Q: Which surface of the target does the binder cover?

A: The target is a Cro/Cl family transcriptional regulator, and the sequence shown may be one domain of it. The binder, an antibody Fv with a heavy chain and a light chain, covers a proline-rich loop, a second loop beside it and the nearby helices. The patch is largely hydrophobic, with acidic side chains set into it.

Target sequence: MDLRTYLDAERGRLVKLAAAIGAHASDLSAWANKKRPVPIPFGWPIERETDGQVRRVDLFSADVIPDIWPELAQRKETA

Starting binder: VH: QVQLPESGPRLVKPSETLSLTCSVSGEFSGNSSYSFTWIRQHPGKGLEWIGNIYHTGITYYSPSLKTRLTISIDTSKNQFYLRLNSATAADTAVYYCARLMVRFKGSSYDYVYEMVWGQGTTVTVSS VL: DIVMTQSPLSLPVTPGEPASISCRSSQSLLLDNGKNYLDWYLQKPGQSPQLLIYLASNRASGVPDRFSGSGSGTYFTLKISRVEAEDVGVYYCMQRVGNIYTFGQGTKVEIK

Modelled complex:
């Protein structure tokens, strides 16, 4: 699910997740509202601390994934 | 300014292990923005990719070298390593290490690539 | 395995004139995100390689705007609008689709 949806699903998630990943709550809110991109180093921590509910493929476009997380890369599909 | 000096023995005997260290100065961490690469260049030839290592320790190797090759990283020492077993004269080359960083450009969703290369070290495999 | 083929392999140039180098891949370098995973490098004499162009058309930091990359799929071009003496060296294309990287053979650019 996208980050905003996750944070809105339960009261207190913003503060709890921000603390768990070592981010300021205001930064996490800005990321969720797409004011600026999630910094790449926070990608895995967010996925881990949300128990996989917010995945790195939900946080980042497909154009950055292959160069950072090659295990998540969409392979070229053969017809 | 980030520097990536390569170090290790410059002369290797056939059948021995070729071992190199890339030391990353300045900005280095095991974070997911960085990946690390070994590349070599045979005398009078073009560039050849050897392999990559990522923050998680995941590696990808050139198929022609994979059976002899190990790349590893020590984030506490800011170093990454190349081990190539059973060296032959065909492994004589200049070896380069490189670091790739991927980041977003300011607050935009466009990203940029920044690559830093070592100066290269010549390894000769000879009796 | 993806094979990368450059043309020409040797390119004598006159300063001030345009130059063009092509690179062909045996498979498409275009991923589902609409990006072409092809980079261009320059190795000047006696130096380490340096990144010129990433993702087919983006200039790396500090690269002059006389360098441009274009192409998609299996055919790519590096252009120098006005060659300068400092542009001599060997130019490589490199694919990075999937987890296996491959360089082209290189194109040696030298002054006539």
């Amino acid at each position: 699910m996208d980050l905003r949806t996750y944070l809105d699903a339960e009261r207190g998630r913003l503060v709890k997740l921000a603390a768990a990943i070592g981010a300021h709550a205001s930064d996490l809110s800005a990321w969720a509202n797409k004011k600026r991109p999630v910094p790449i180093p926070f990608g895995w921590p967010i996925e881990r601390e949300t128990d996989g509910q917010v995945r790195r493929v939900d946080l980042f476009s497909a154009d950055v994934i292959p160069d950072i997380w090659p295990e998540l890369a969409q392979r070229k599909e053969t017809a | 300014q980030v520097q990536l000096p390569e170090s290790g023995p410059r002369l290797v005997k056939p059948s021995e292990t070729l071992s190199l260290t890339c030391s990353v100065s300045g900005e280095f961490s095991g974070n997911s923005s960085y990946s690390f690469t070994w590349i070599r260049q045979h005398p009078g030839k073009g560039l050849e990719w050897i392999g990559n290592i990522y923050h998680t320790g995941i590696t990808y190797y050139s198929p022609s070298l994979k059976t002899r090759l190990t790349i590893s990283i020590d984030t506490s020492k800011n170093q990454f390593y190349l081990r190539l077993n059973s060296a032959t004269a065909a492994d004589t080359a200049v070896y380069y290490c490189a670091r790739l960083m991927v980041r977003f450009k300011g607050s935009s969703y466009d990203y940029v690539y920044e690559m830093v290369w070592g100066q290269g070290t010549t390894v000769t495999v000879s009796s | 395995d993806i094979v990368m083929t450059q043309s020409p392999l040797s390119l004598p140039v006159t300063p001030g004139e345009p130059a063009s180098i092509s690179c062909r891949s045996s498979q498409s370098l275009l991923l589902d995100n609409g990006k072409n995973y092809l980079d261009w490098y320059l190795q000047k004499p006696g130096q380490s390689p340096q990144l010129l162009i990433y993702l087919a058309s983006n200039r790396a930091s500090g690269v002059p705007d006389r360098f441009s990359g274009s192409g998609s799929g299996t055919y790519f071009t590096l252009k120098i609008s006005r060659v300068e003496a400092e542009d001599v060296g060997v130019y490589y294309c490199m694919q990075r689709v999937g987890n296996i990287y491959t360089f082209g053979q290189g194109t040696k650019v030298e002054i006539k």

Residues are numbered sequentially along each chain, not by an antibody scheme. Structures and outcomes alike are computed: a structure prediction model's interface score, not a laboratory assay, decides each verdict. Whether any of these designs really binds is unknown.

Q: How does the starting design sit on that surface?

A: In the model, heavy-chain V102 and F104 lie against the target's hydrophobic residues, including I40, while heavy-chain Y54 and Y60 rest on its P70. Heavy-chain Y109 covers the target's R36 and P37. Heavy-chain Y113 and light-chain R96 meet the target's D67, and light-chain K35 and Y37 sit near its D63.

Q: Round 1 makes one mutation in the first light-chain loop, L to F at position 31. Does the larger ring help?

A: Predicted affinity stays about the same, so the best design so far is still the start. L31 only grazes the target's P66 and Q74, whereas F31 lies against P66 and R75. Light-chain Y37 loses its H-bond to the backbone of the target's D63, which may offset the added contact.

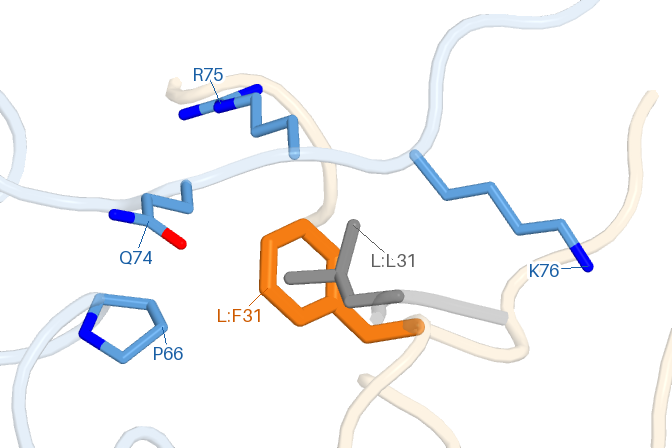
Light-chain L31F in close-up, with the old side chain in gray, the new one in orange and the target's P66, Q74, R75 and K76 in blue. The close-ups each come from a single predicted structure, whose polar contacts are dashed; a bond that most other predictions lack is treated as absent in the text.

Q: Round 2 combines three heavy-chain mutations: N to A at position 31, Y to G at 60 and Y to H at 113. What becomes of the design?

A: It is predicted to bind worse and is set aside. Before, N31 brushes the target's P41, Y60 rests on P70, and Y113 contacts and H-bonds D67. None of the replacements is placed with confidence. Losing two tyrosine rings may weaken the contact, but the round cannot say which mutation matters most.

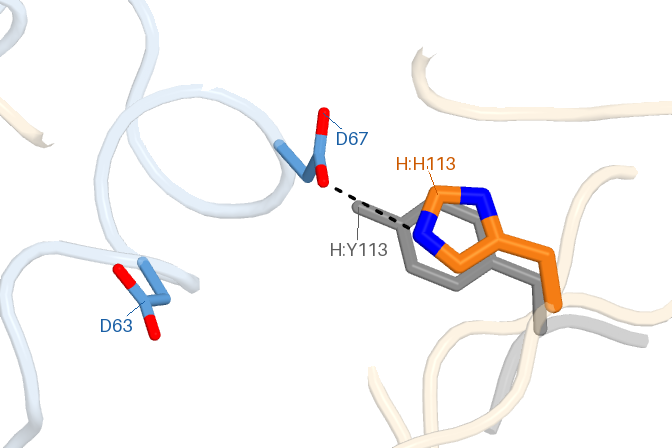
Close-up of heavy-chain Y113H beside the target's D63 and D67.

Q: Round 3 changes Y to N at heavy-chain position 109, in the third loop. Can a small polar side chain stand in for tyrosine?

A: Predicted affinity decreases, and the start remains the best design so far. Y109 covers the target's R36 and P37 and H-bonds the backbone of R36; N109 just grazes P37. Some new contacts form elsewhere, including heavy-chain H55 with the target's I68, but they do not make up the difference. Asparagine probably has too little surface to replace the ring.

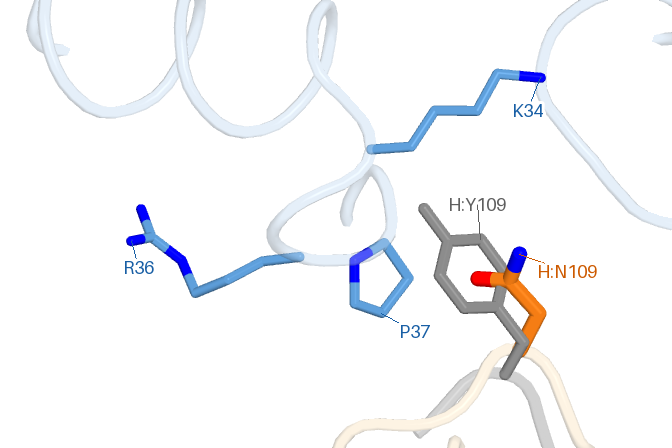
Close-up of heavy-chain Y109N near the target's K34, R36 and P37.

Q: Round 4 joins Y to S at heavy-chain position 60 with S to T at 28 and Y to Q at 37 in the light chain. How does the trio fare?

A: Worse binding is predicted, so none of the three is kept. Heavy-chain Y60 had rested on the target's P70, and light-chain Y37 had touched P66 and H-bonded the backbone of D63; light-chain S28 had no lasting contact. The new side chains have no reliable position. Two aromatic rings give way to smaller or more polar groups, a likely cost that cannot be divided among the mutations.

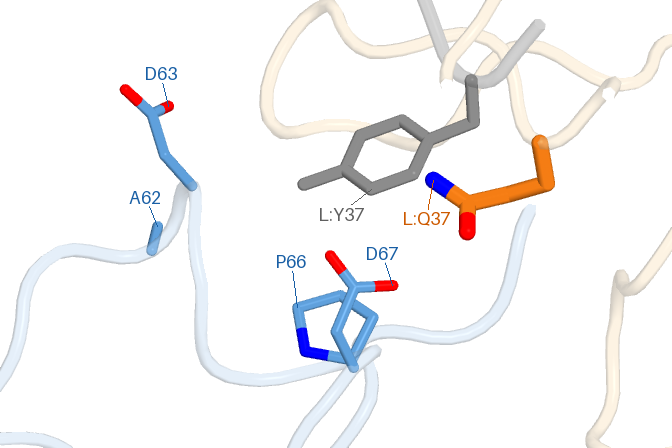
Close-up of light-chain Y37Q with the target's A62, D63, P66 and D67.

Q: Round 5 replaces K with Y at light-chain position 35. Does this spot need its lysine?

A: The variant is predicted to bind worse than the best design so far, which stays as it was. K35 lies against the target's D63, while Y35 is not confidently placed. Tyrosine lacks lysine's positive charge, a plausible disadvantage beside an acidic residue.

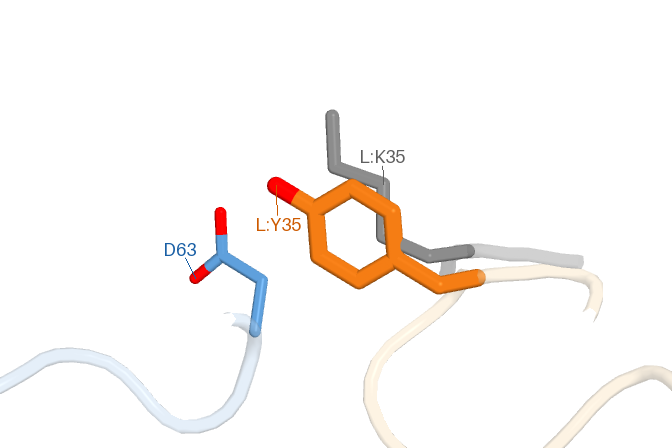
Close-up of light-chain K35Y near the target's D63, with the variant laid onto the earlier design's pose.

Q: Round 6 returns to heavy-chain position 109, now with Y to S. What does serine do there?

A: It lowers predicted affinity, and the mutation is dropped. The contacts with the target's R36 and P37 disappear, as does the H-bond to the backbone of R36. Heavy-chain F104 also loses F60, and heavy-chain Y111 loses D63. Like asparagine, serine is probably too small to fill tyrosine's place.

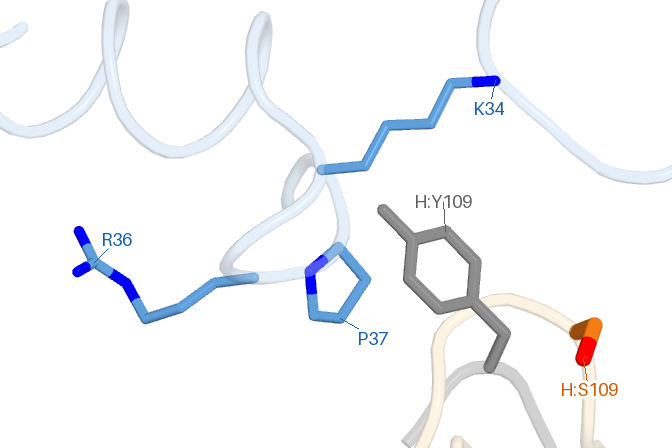
Close-up of heavy-chain Y109S with the target's K34, R36 and P37.

Q: Round 7 removes only a hydroxyl: Y to F at heavy-chain position 54, in the second loop. Is it missed?

A: Apparently not, since predicted affinity is about the same; the start is still carried forward. Y54 rests on the target's P70, and F54 touches both P70 and I68, although light-chain Y37 loses its contact with P66. The aromatic ring seems to matter more here than the hydroxyl.

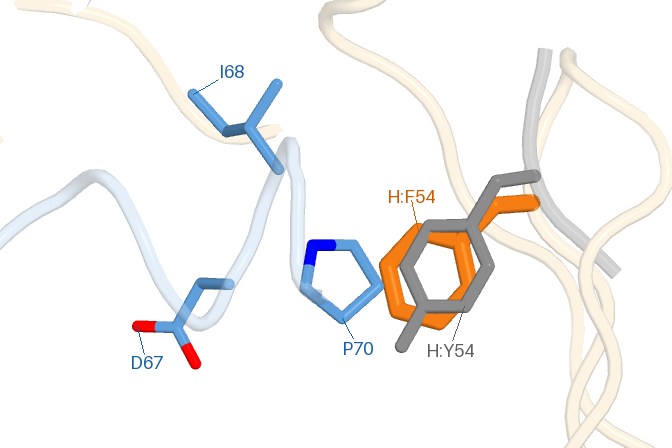
Close-up of heavy-chain Y54F beside the target's D67, I68 and P70.

Q: Round 8 brings three heavy-chain mutations together: N to Y at position 31, F to Y at 36 and V to I at 102. What is their joint effect?

A: Predicted affinity increases, and this variant becomes the best design so far. Y31 now lies against the target's P39, where N31 only brushed P41. I102 keeps I68, gives up I40 and reaches D67. Position 36 has no lasting target contact before or after. Light-chain N99 gains an H-bond to the backbone of P70, while heavy-chain Y111 loses D63. More hydrophobic and aromatic surface may help, but the credit is shared.

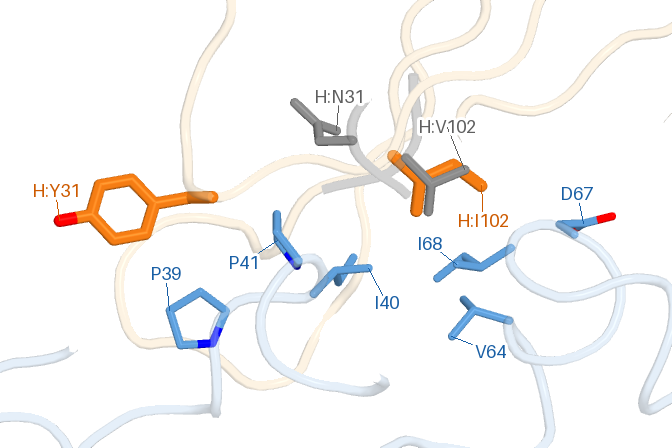
Close-up of heavy-chain V102I and N31Y with the target's P39, I40, P41, V64, D67 and I68.

Q: Round 9 puts W in place of F at heavy-chain position 104. Is a bigger ring system an advantage?

A: No clear change is predicted, and the design from round 8 is kept. Both side chains lie against the target's P37 and F60. Heavy-chain Y31 gains a backbone-to-backbone H-bond with I40, without a visible benefit. Either aromatic seems to suit this hydrophobic spot.

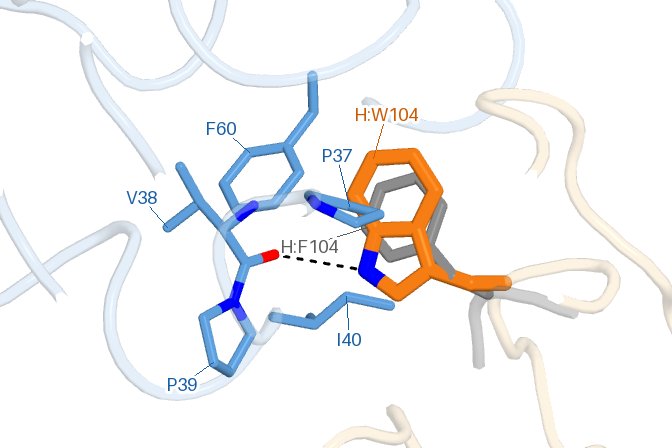
Close-up of heavy-chain F104W with the target's P37, V38, P39, I40 and F60.

Q: Round 10 pairs S to K at position 33 and Y to N at 54 in the heavy chain with N to S at light-chain position 99. Does the interface tolerate them?

A: Binding is predicted to be far worse, and all three are discarded. S33 had touched the target's I40 and I68, Y54 had rested on P70, and light-chain N99 had contacted P70 and H-bonded its backbone. None of the new side chains is confidently placed. A charged lysine beside hydrophobic residues is a likely problem, though its share of the loss is unknown.

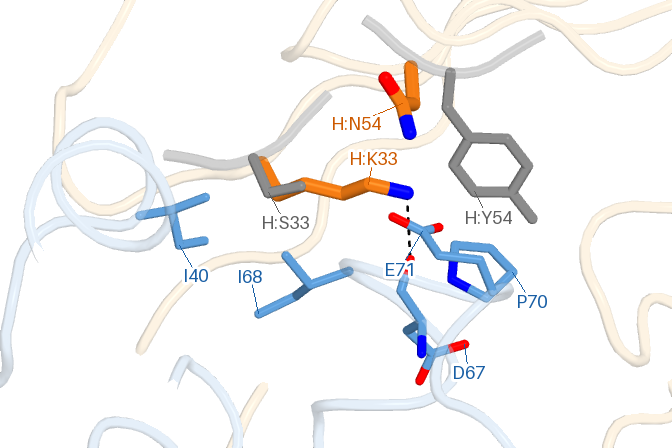
Close-up of heavy-chain S33K and Y54N with the target's I40, D67, I68, P70 and E71.

Q: Round 11 changes G to I at heavy-chain position 30, in the first loop. What does the added side chain bring?

A: The variant is predicted to bind better and becomes the best design so far. Its own contact hardly changes: G30 and I30 both just graze the target's P41. Heavy-chain I102 gains contact with V64, but the contacts do not fully explain the improvement.

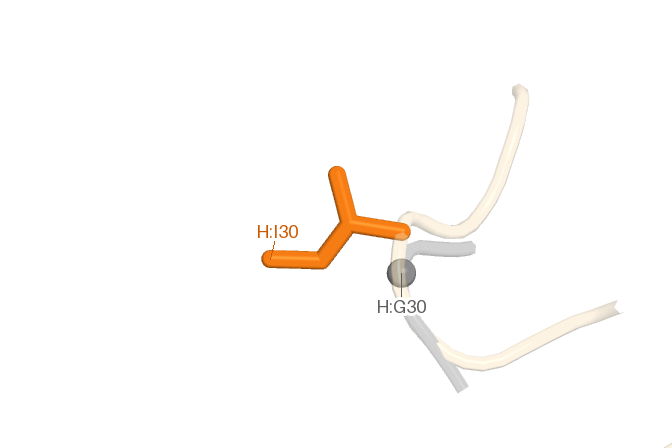
Close-up of heavy-chain G30I, where no target residue is close enough to be drawn.

Q: Round 12 makes three more heavy-chain mutations: S to P at position 32, S to G at 107 and Y to V at 109. How do they do together?

A: Predicted affinity falls sharply, so the round 11 design stays in place. S32 had brushed the target's P41 and S107 its R36 and P37, while Y109 had covered R36 and P37 and H-bonded the backbone of R36. No replacement has a trustworthy position. Valine lacks tyrosine's ring and hydroxyl, which may contribute, but the mutations are not separated.

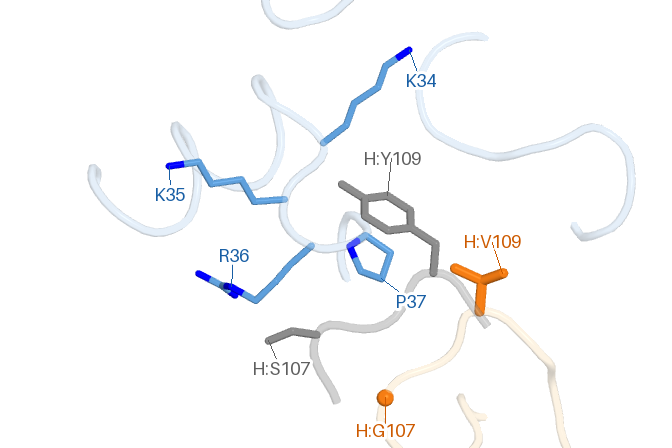
Close-up of heavy-chain Y109V and S107G near the target's K34, K35, R36 and P37.

Q: Round 13 tests Y to W at heavy-chain position 113. Can tryptophan take over next to D67?

A: Not according to the model, which predicts worse binding; the mutation is not kept. Y113 touches the target's V64 and D67 and H-bonds D67, but W113 merely skims D67. Heavy-chain H55 gains I68 as heavy-chain F104 loses I40. A bulky, mostly nonpolar ring may be a poor partner for an acidic residue.

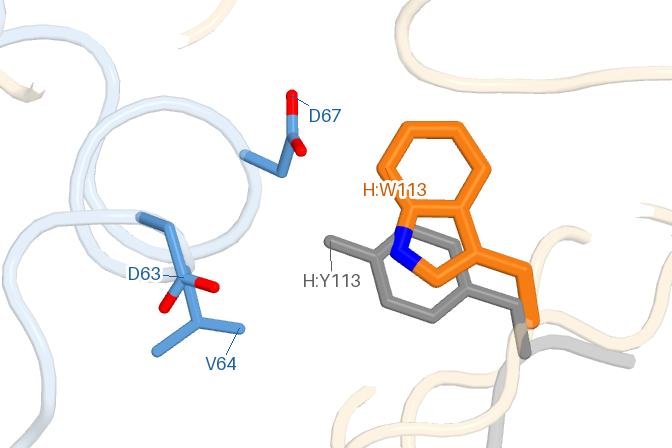
Close-up of heavy-chain Y113W with the target's D63, V64 and D67.

Q: Round 14 trims heavy-chain position 104, F to V. Is any hydrophobic side chain enough?

A: Valine is predicted to bind worse, leaving the best design so far unchanged. F104 lies against the target's P37, I40 and F60; V104 keeps the first two but loses F60. The smaller side chain, with no aromatic ring, probably covers too little.

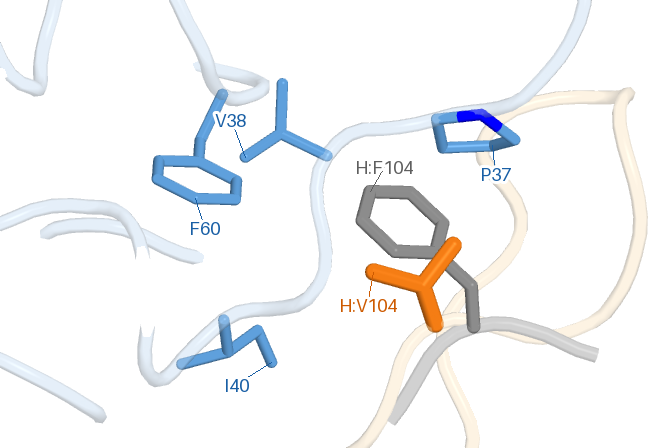
Close-up of heavy-chain F104V with the target's P37, V38, I40 and F60.

Q: Round 15 swaps K for Y at heavy-chain position 105. What follows?

A: An increase in predicted affinity, which makes this the best design so far. K105 had no lasting target contact, and Y105 only skims P37. Around it, heavy-chain Y31 gains V38, heavy-chain L100 gains D67 and light-chain L55 gains D63, while heavy-chain Y113 loses its contact and H-bond with D67. An aromatic side chain may suit the area near a proline better than a charged one, but the contacts explain the gain only in part.

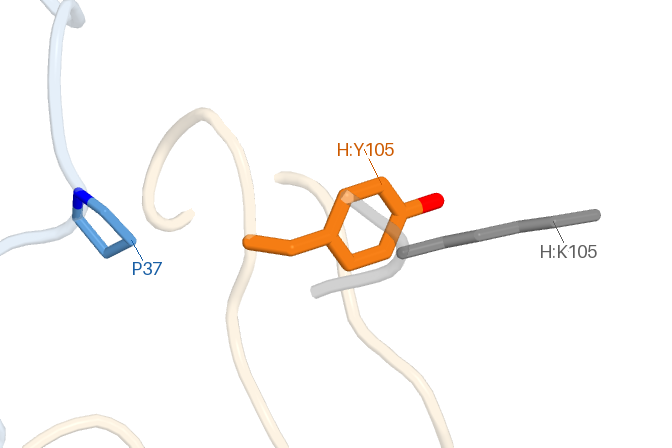
Close-up of heavy-chain K105Y near the target's P37, with the old binder laid onto the new pose.

Q: Round 16 combines I to L at position 30 and Y to R at 113 in the heavy chain with Y to M at light-chain position 37. What does the set achieve?

A: It is predicted to bind better and is carried forward as the best design so far. L30 keeps the target's P39 and the backbone-to-backbone H-bond with I40, and adds P41. Y113 had touched V64; R113 forms a salt bridge with D67. M37 still lies against P66 but gives up the H-bond to the backbone of D63. Opposite charges at D67 are a plausible source of the gain, though it belongs to the set.

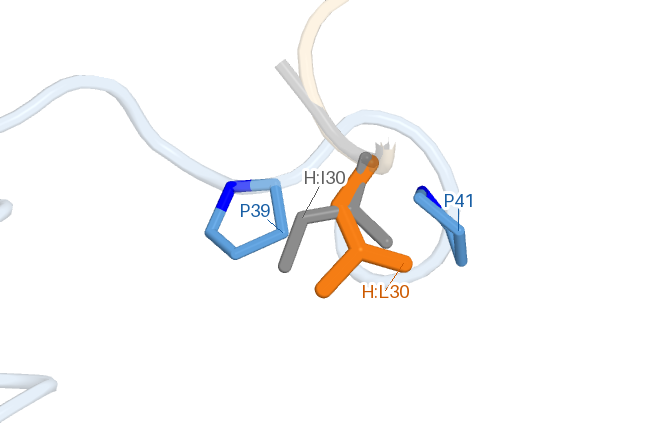
Close-up of heavy-chain I30L with the target's P39 and P41.

Q: Round 17 alters three heavy-chain positions: L to S at 30, I to V at 58 and Y to F at 109. Are these milder replacements accepted?

A: The combination is predicted to bind far worse, and the round 16 design is retained. S30 only brushes the target's P41, and V58 loses P70. Y109 had touched K34, L59, F60 and S61 and H-bonded the backbone of D58; F109 shifts to K34, R36 and P37. Heavy-chain S108 loses its H-bond to the backbone of V38, while a few light-chain contacts appear. Lost hydrophobic surface and a missing hydroxyl may both count, but their shares are unknown.

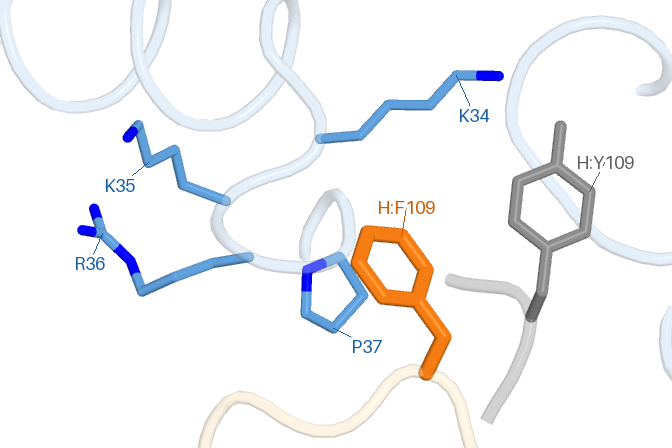
Close-up of heavy-chain Y109F with the target's K34, K35, R36 and P37, the old binder laid onto the new pose.

Q: Round 18 again takes three heavy-chain mutations: H to F at position 55, F to W at 104 and Y to N at 111. Do the added rings pay off?

A: Predicted affinity drops by a large margin, and the set is rejected. F55 does settle on the target's I68, and W104 keeps every contact of F104 but I68. N111, however, retains only V64, where Y111 also touched S61 and D63 and H-bonded D63. Heavy-chain S108 loses its H-bond to the backbone of V38. Losing tyrosine's ring at 111 may hurt, but the round does not isolate it.

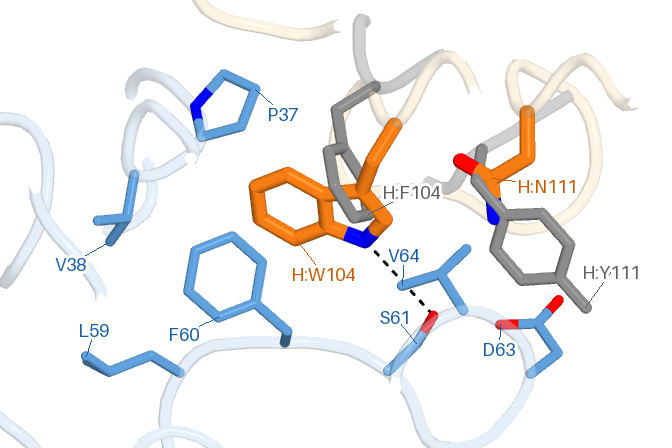
Close-up of heavy-chain F104W and Y111N with the target's P37, V38, L59, F60, S61, D63 and V64.

Q: Which design stands as the overall best?

A: The one from round 16, which is predicted to bind far better than the start. It carries L30, Y31, Y36, I102, Y105 and R113 in the heavy chain and M37 in the light chain.

Final binder: VH: QVQLPESGPRLVKPSETLSLTCSVSGEFSLYSSYSYTWIRQHPGKGLEWIGNIYHTGITYYSPSLKTRLTISIDTSKNQFYLRLNSATAADTAVYYCARLMIRFYGSSYDYVREMVWGQGTTVTVSS VL: DIVMTQSPLSLPVTPGEPASISCRSSQSLLLDNGKNMLDWYLQKPGQSPQLLIYLASNRASGVPDRFSGSGSGTYFTLKISRVEAEDVGVYYCMQRVGNIYTFGQGTKVEIK

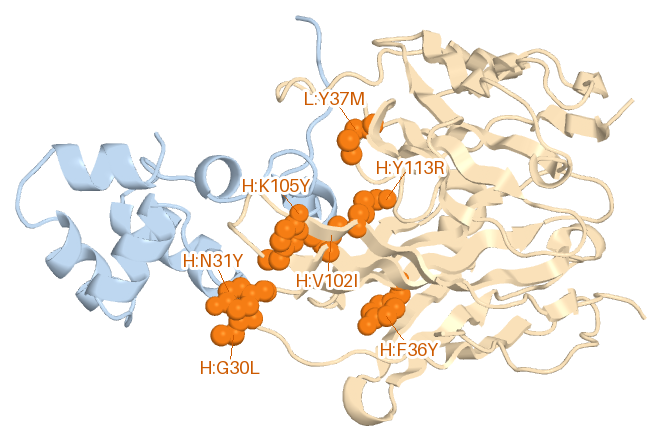
The whole final complex, with the target in pale blue, the binder in pale orange and the side chains that differ from the start as orange spheres.

Q: What does this target want from a binder?

A: The predictions favor a broad hydrophobic and aromatic surface with charges placed opposite the target's acids. Heavy-chain 109 calls for Y: N and S each do worse alone, and V and F appear only in sets that do far worse. Heavy-chain 104 wants an aromatic, since W alone matches F and V does not. At heavy-chain 54, F serves as well as Y, and N appears only in a failing set.

In the first heavy-chain loop, a hydrophobic residue at 30 is favored: I helps alone, and L belongs to a set that improves further. Y at 31 and I at 102 are supported only as part of a set. Y at 105 improves on K by itself.

Near the acids, light-chain K35 is worth keeping beside D63. At heavy-chain 113, R facing D67 looks promising, though it is untested alone; W there is unfavorable. Light-chain 37 seems to accept M against P66, again on shared evidence.

What the predictions advise against is shrinking heavy-chain Y109 or F104, or removing the positive charge at light-chain 35. More tentatively, because the evidence comes from combined mutations, they also warn against replacing heavy-chain Y60 with G or S, putting K at heavy-chain 33 or N at heavy-chain 111.